# Antibody mutations against a bacterial CRM domain-containing protein

The target, a bacterial CRM domain-containing protein: MSDALTSAQTRKLKAIAQRLDASIKIGKNGLTDGFLKEVDDALKRDELVKVRFVEFKEEKKELAPKIAEQTQSHLVTRVGHVAVYYREKPDPAKRNIKE

The starting antibody Fv, its heavy (H:) and light (L:) chains each numbered sequentially: VH: QVQLQESGPGLVAPSQSLSITCTVSGFSFTSDFFNWVRQPPGKGLEWLGMILLPRLKYYNSALKSRLSISKDNSKSQVFLKMNSLHTDDTARYYCARMEKRRFDYWGQGTTVTVSS VL: DIVLTQSPASLSASVGETVTITCRASGNIVKWLAWYQQKQGKSPQLLVYYASNLADGVPSRFSGSGSGTQYSLKINSLQPDDFGSYYCQHGFSPITFGGGTKLEIK

Backbone model:
């Protein structure tokens, strides 16, 4: 969680993320409590989540890292108008994604 | 090293507008929330609002109609404007950086007195 | 808007005592709660974030705890430098602070 992702971890997560839908969207109101809770819940469930910038496309360089900070997650990659976030579950036995 | 310094007018008449500048140094300015917090004499802390991006701002619900927050990335400055001042707007005004939903750096504050 | 109810409003204690200050939220804040110390004439300083993590340089005699709507700051073995005001703050927009606790030397 607090440690930076290794290059190997990042490559693996990017490969998995290619198959994900961007089911969570950030809209006009930005980093609302509802949006952040939606991201947090998805991270708790799936460990890896794809967020689409419907709004703030020109500001995503600044905003994408802030989402990671606000959800205590890792920003895996940002491609086009999509950012991918990773947060492993606390219990190793319950993790979806293995190193 | 992060440093924040507020600069304001000191004394302002009622019904006028307040403008305060927070000058930030010692880190990347463009990627953090900056907040305004005030404290009336002998009283507690009151959050006024915050800004991350020109289009991403949040305000105290009760004061929203009188507040405007903006920033200038080229000067690393955050601005607070408050209209229609009353004497109970007398307070020390702080700017503070927010990281991970807490205020880890505070300026020393500037006192604004609203009096005839 | 989430309201933080902080108690007690003031507290007198002696050096060496242990004190506990509480902060109750009007809704679940999921441990997004911070504590600040403010000494007379100074700016607030972060003590605790995410309910229980000590900020850098904060002595281990300070500890935070809680979840849901109930949170506490505990100060073991009070030192002279610990007297001042304490505030809790939640991390949801719009942000609010508790009303404060003034900790005075007995």
């Amino acid at each position: 969680m607090s440690d930076a992702l290794t290059s190997a971890q990042t490559r693996k997560l990017k490969a998995i993320a290619q198959r994900l839908d961007a089911s969570i969207k950030i809209g006009k109101n930005g980093l609302t409590d509802g949006f952040l809770k939606e991201v947090d819940d998805a991270l708790k469930r799936d460990e890896l989540v794809k967020v689409r910038f419907v709004e703030f496309k020109e500001e995503k360089k600044e905003l994408a890292p802030k989402i990671a900070e606000q959800t205590q997650s890792h920003l895996v990659t940002r491609v086009g108008h999509v950012a991918v976030y990773y947060r492993e579950k606390p219990d190793p036995a319950k993790r979806n994604i293995k190193e | 090293q992060v440093q924040l310094q507020e600069s304001g007018p000191g004394l302002v008449a009622p019904s006028q507008s307040l403008s305060i500048t927070c000058t930030v140094s010692g880190f990347s300015f463009t990627s953090d929330f900056f907040n305004w917090v005030r404290q009336p004499p002998g009283k507690g802390l009151e959050w006024l609002g915050m800004i991350l991006l020109p289009r991403l701002k949040y305000y105290n619900s009760a004061l929203k109609s009188r507040l405007s927050i903006s920033k200038d990335n080229s000067k690393s400055q955050v601005f607070l404007k408050m209209n229609s001042l009353h004497t109970d707007d007398t307070a020390r005004y702080y700017c503070a950086r927010m990281e991970k939903r807490r205020f880890d750096y505070w300026g020393q504050g500037t006192t604004v007195t609203v009096s005839s | 808007d989430i309201v933080l109810t902080q108690s007690p409003a003031s507290l007198s204690a002696s050096v060496g005592e242990t004190v506990t200050i509480t902060c109750r939220a009007s809704g679940n804040i999921v441990k997004w709660l911070a504590w600040y110390q403010q000494k007379q004439g100074k700016s607030p300083q972060l003590l605790v974030y995410y309910a229980s993590n000590l900020a850098d340089g904060v002595p281990s005699r300070f500890s935070g705890s809680g979840s849901g709507t109930q949170y506490s700051l505990k100060i073991n073995s009070l030192q002279p430098d610990d007297f001042g005001s304490y505030y809790c703050q939640h991390g949801f927009s719009p942000i609010t602070f508790g009303g404060g606790t003034k900790l005075e030397i007995k």

Every structure and effect described here comes from computational prediction rather than measurement.

## Round 1: leucine in place of H:Phe33, aspartate in place of L:Val30

These mutations are predicted to destabilize the complex relative to the starting design, the initial baseline. In CDR-H1, H:Phe33 rests against target Leu31, while L:Val30 in CDR-L1 has no consistent partner. The variant cannot be positioned reliably, so its contacts are unknown. Leucine may cover the nonpolar patch less well than a ring.

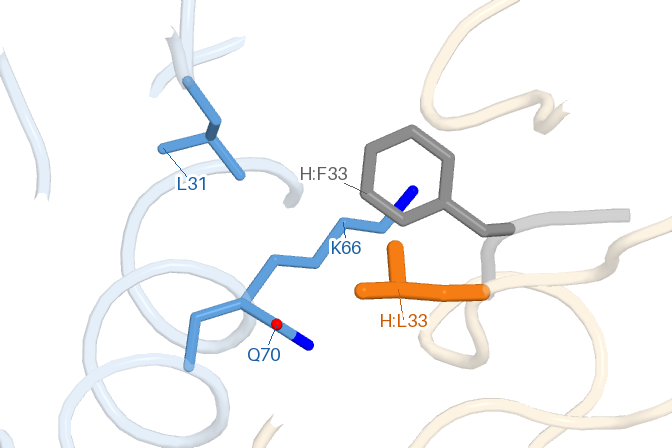
Leucine in place of H:Phe33 with target Leu31, Lys66 and Gln70, showing the old side chain in gray, the new in orange and the target in blue. The close-ups each come from a single predicted structure, whose polar contacts are dashed; the text counts only contacts that most of the models share.

## Round 2: aspartate in place of H:Leu53, lysine in place of H:Leu56

Destabilization is predicted for this CDR-H2 pair, and the binding arrangement becomes uncertain. In the baseline, H:Leu53 lies against target Glu59 and Glu62, and H:Leu56 against Gly30, Leu31 and Phe56. Aspartate would face like charges and lysine a nonpolar surface, either of which could be costly.

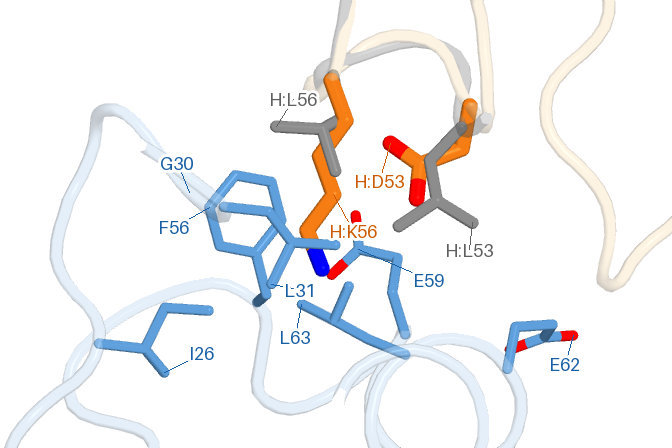
Aspartate in place of H:Leu53 and lysine in place of H:Leu56, overlaid on the baseline pose, with target Leu31, Phe56, Glu59 and Glu62.

## Round 3: methionine in place of H:Leu56

Even this conservative mutation is predicted to destabilize the complex, leaving no dependable model of its contacts. Methionine is hydrophobic but unbranched and flexible, which suggests that leucine's shape matters against target Leu31 and Phe56.

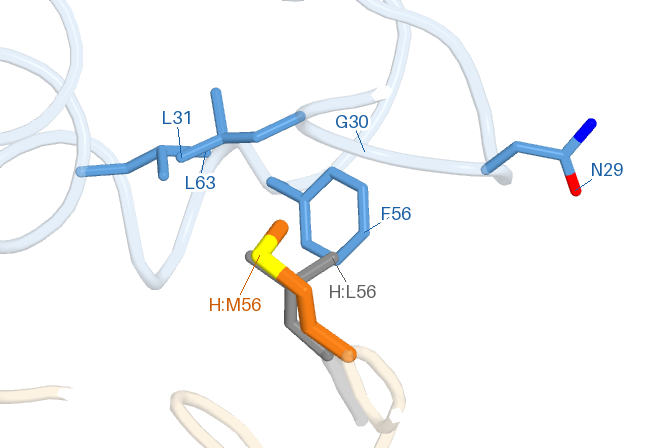
Methionine in place of H:Leu56, with target Gly30, Leu31 and Phe56.

## Round 4: tryptophan in place of H:Ser31, isoleucine in place of H:Leu53

The complex is predicted to lose stability, and its geometry is unresolved. H:Ser31 in CDR-H1 hydrogen-bonds to target Lys66 through its backbone. A bulky indole might disturb that bond, or isoleucine's earlier branch might fit poorly against Glu59 and Glu62.

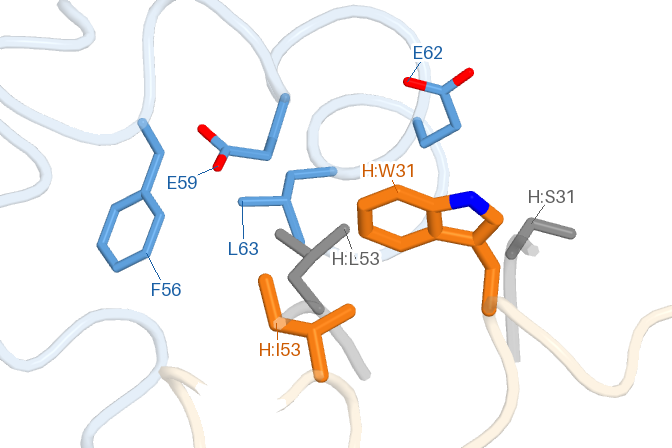
Tryptophan in place of H:Ser31 and isoleucine in place of H:Leu53, with target Phe56, Glu59 and Glu62.

## Round 5: aspartate in place of H:Ser31, phenylalanine in place of H:Arg101

Together these are expected to destabilize the complex, with no trustworthy pose emerging. H:Arg101 in CDR-H3 lies along target Gln70 and hydrogen-bonds to its side chain and backbone. A phenyl ring cannot supply such bonds, although aspartate, added beside the already acidic H:Asp32, may share responsibility.

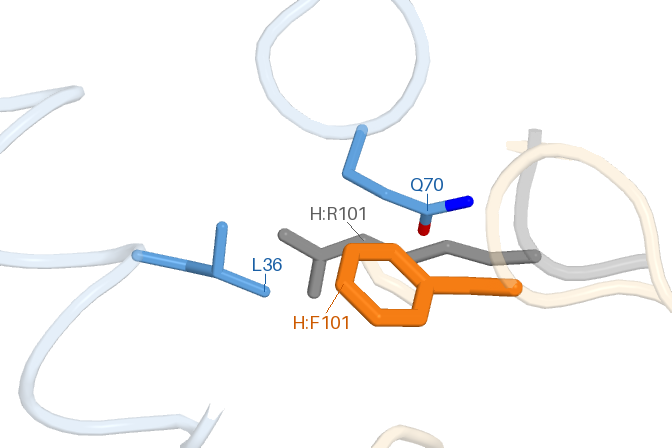
Phenylalanine in place of H:Arg101, with target Leu36 and Gln70.

## Round 6: proline in place of H:Leu56, arginine in place of L:Tyr50

The prediction is a less stable complex whose orientation is unclear. L:Tyr50 in CDR-L2 only grazes target Gln72, so the likelier cause is proline, which removes leucine's reach toward Leu31 and Phe56 and constrains the loop.

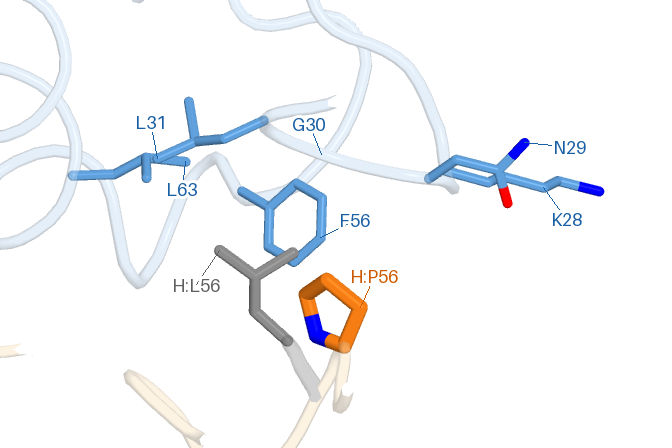
Proline in place of H:Leu56, overlaid on the baseline pose, with target Gly30, Leu31 and Phe56.

## Round 7: tyrosine in place of H:Arg55, tryptophan in place of L:Tyr50

This combination is predicted to destabilize the complex and yields no convincing placement. H:Arg55 in CDR-H2 forms salt bridges with target Glu55 and Glu59 while touching Phe56. Tyrosine cannot replace that charge, a plausible explanation, though tryptophan's effect near Gln72 is not separated.

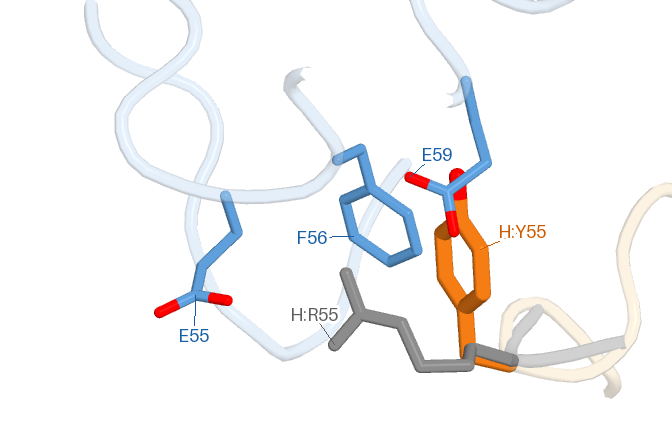
Tyrosine in place of H:Arg55, overlaid on the baseline pose, with target Glu55, Phe56 and Glu59.

## Round 8: threonine in place of H:Leu56, serine in place of L:Tyr50

Predicted stability falls below the baseline, and the new contacts cannot be assigned. Threonine is probably too short and polar for target Leu31 and Phe56, while serine may give up the faint contact with Gln72.

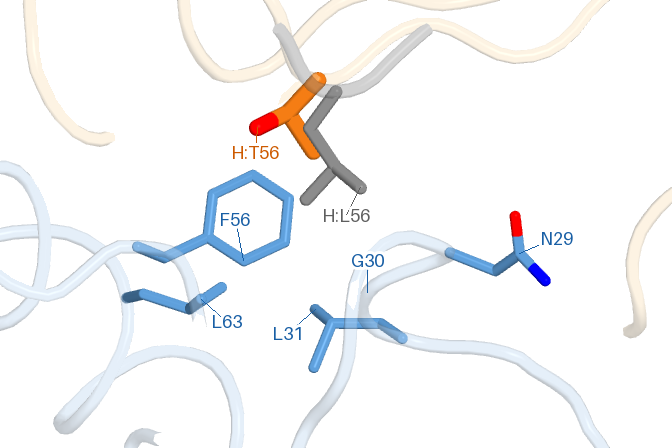
Threonine in place of H:Leu56, overlaid on the baseline pose, with target Gly30, Leu31 and Phe56.

## Round 9: tryptophan in place of H:Leu53, lysine in place of L:Phe92

These mutations are computed to destabilize the complex. L:Phe92 in CDR-L3 leans on target Asp33, which lysine could in principle pair with, but no reliable structure supports this. Tryptophan may be too large for the space beside Glu59 and Glu62.

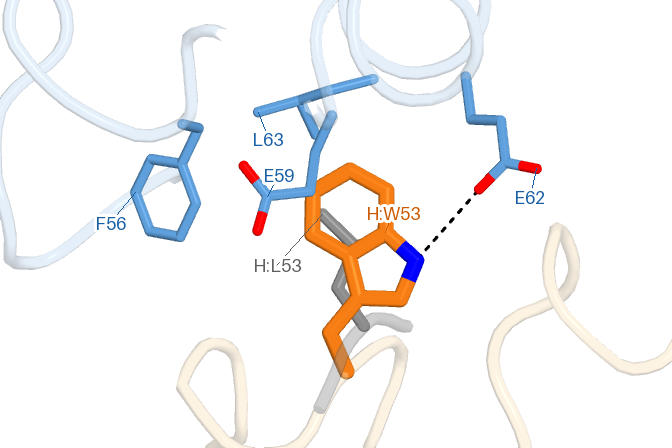
Tryptophan in place of H:Leu53, with target Phe56, Glu59 and Glu62.

## Round 10: serine in place of H:Leu53

On its own, serine is predicted to destabilize the complex, leaving the pose in doubt. Although target Glu59 and Glu62 are charged, their aliphatic stems offer a packing surface. The variants tried here suggest that leucine's size and shape suit it.

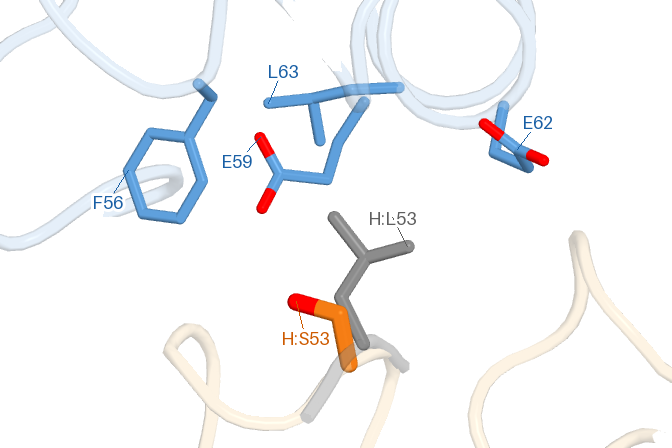
Serine in place of H:Leu53, overlaid on the baseline pose, with target Phe56, Glu59 and Glu62.

## Round 11: threonine in place of H:Phe33

A less stable complex is predicted, without a well-defined arrangement. This single mutation supports the inference from round 1 that target Leu31 is better covered by a ring than by a smaller side chain.

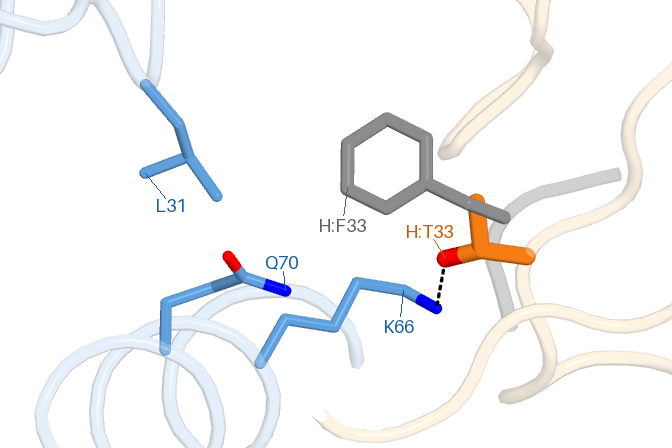
Threonine in place of H:Phe33, with target Leu31, Lys66 and Gln70.

## Round 12: tyrosine in place of H:Glu99, valine in place of L:Phe92

The pair is predicted to stabilize the complex greatly and becomes the baseline. H:Glu99 in CDR-H3 presses a negative charge against target Glu69, whereas tyrosine keeps the contact and presumably relieves the repulsion. Where L:Phe92 leaned on Asp33, valine hydrogen-bonds to it through the backbone and touches Leu36.

Nearby, H:Arg101 also reaches Leu36, and the backbones of H:Lys100 and H:Arg101 gain hydrogen bonds to Glu69 and Gln70, respectively. Both loops seem to sit better, but neither mutation can be credited alone.

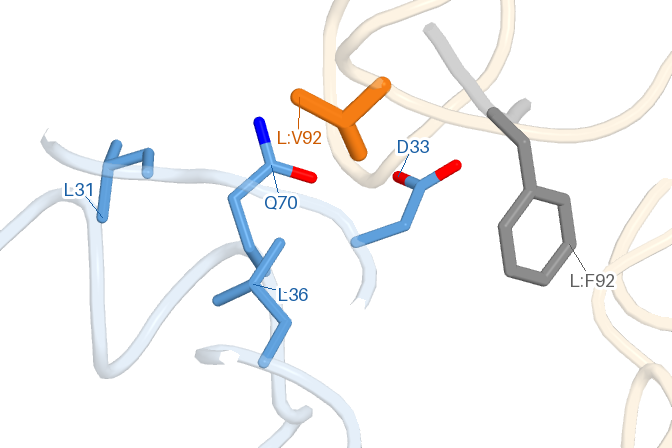
Valine in place of L:Phe92, with target Leu31, Asp33, Leu36 and Gln70.

## Round 13: alanine in place of H:Leu56, lysine in place of L:Gly91

Against the updated baseline, these are predicted to destabilize the complex, so neither is kept. Lysine in CDR-L3 forms a salt bridge with target Asp33, which glycine only brushed, but alanine loses leucine's contacts with Leu31 and Phe56. H:Arg101 also loses Leu36 and its backbone bond to Gln70, and L:Val92 its bond to Asp33. The salt bridge apparently cannot offset these losses.

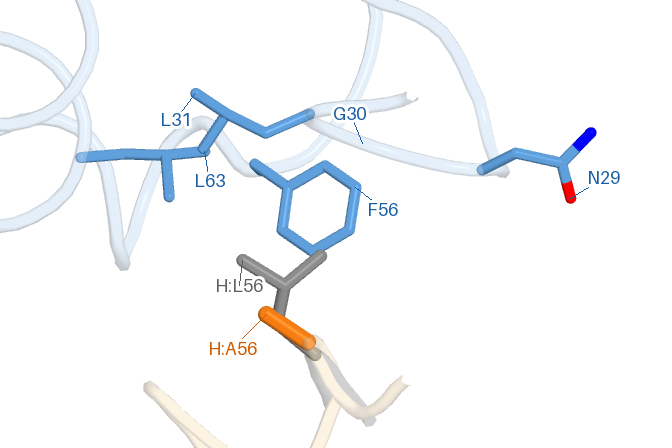
Alanine in place of H:Leu56, with target Gly30, Leu31 and Phe56.

## Round 14: aspartate in place of L:Val30

Stabilization is predicted, and the mutation joins the baseline. Valine scarcely reaches target Lys44, but aspartate forms salt bridges with both Lys37 and Lys44, evidently outweighing repulsion from nearby Asp41. Its different outcome in round 1 may reflect the accompanying loss of H:Phe33 or the earlier baseline.

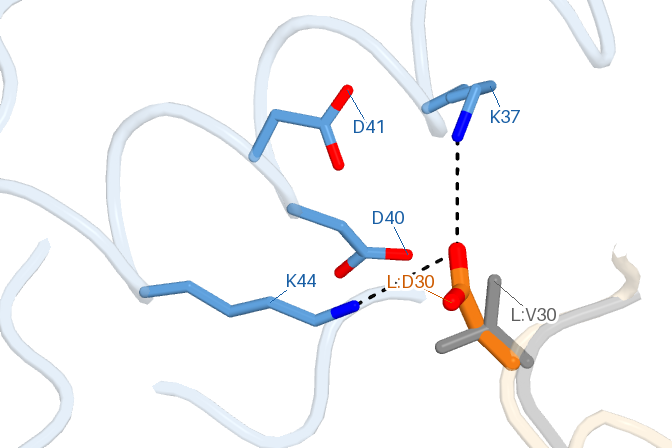
Aspartate in place of L:Val30, with target Lys37, Asp40, Asp41 and Lys44.

## Round 15: phenylalanine in place of H:Leu52, serine in place of L:Pro94

These mutations are predicted to stabilize the complex substantially, and both are retained. In CDR-H2, H:Leu52 meets only target Lys66, whereas phenylalanine spans Glu62, Leu63 and Lys66. In CDR-L3, L:Pro94 hardly contacts Asp33, but serine hydrogen-bonds to it through the backbone, probably using the amide hydrogen that proline lacks.

H:Leu56 gains contact with Leu63, H:Tyr58 with Leu31 and L:Ser93 with Thr32, although L:Ser93 loses a hydrogen bond to the Leu31 backbone. Each mutation's share of the gain is unknown.

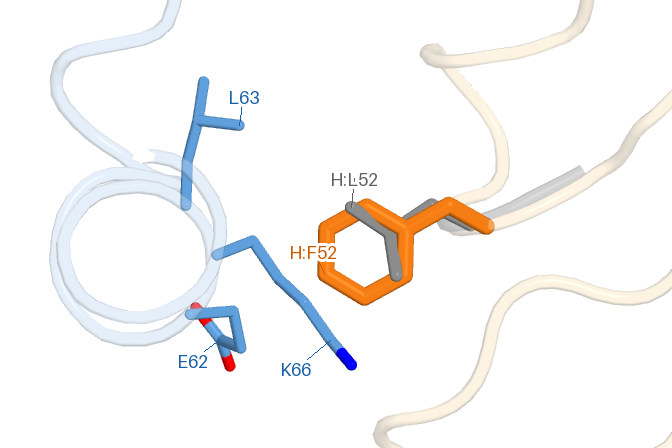
Phenylalanine in place of H:Leu52, with target Glu62, Leu63 and Lys66.

## The resulting design

The best design carries the mutations from rounds 12, 14 and 15, and its confidently modelled complex is predicted to be far more stable than the starting one.

Its sequence: VH: QVQLQESGPGLVAPSQSLSITCTVSGFSFTSDFFNWVRQPPGKGLEWLGMIFLPRLKYYNSALKSRLSISKDNSKSQVFLKMNSLHTDDTARYYCARMYKRRFDYWGQGTTVTVSS VL: DIVLTQSPASLSASVGETVTITCRASGNIDKWLAWYQQKQGKSPQLLVYYASNLADGVPSRFSGSGSGTQYSLKINSLQPDDFGSYYCQHGVSSITFGGGTKLEIK

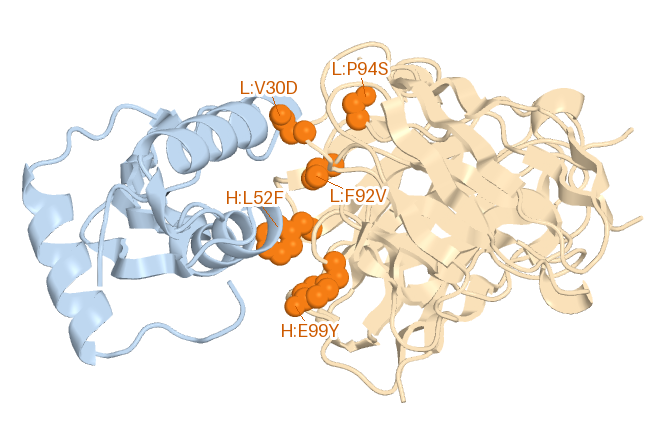
The whole final complex, with the target in pale blue, the antibody in pale orange and mutated side chains as orange spheres.

## What the predictions favor

The predictions favor closely fitting hydrophobic side chains over target Leu31, Phe56, Leu63 and the adjoining helix surface: H:Phe33, H:Phe52, H:Leu53 and H:Leu56. Around these, they favor complementary charges, with H:Arg55 facing Glu55 and Glu59, H:Arg101 reaching Asp40 while bonding to Gln70, and L:Asp30 pairing with Lys37 and Lys44.

Target Glu69 appears to prefer neutral H:Tyr99 to an acid. Asp33 is well served by backbone hydrogen bonds from compact L:Val92, L:Ser93 and L:Ser94, while H:Tyr58 bonds to the backbone of Asn29 and Leu31 and L:Trp32 to Asp40.

The predictions argue against shrinking H:Phe33, reshaping H:Leu53 or H:Leu56 and, on the weaker evidence of paired mutations, removing either arginine or trading established packing for an extra salt bridge.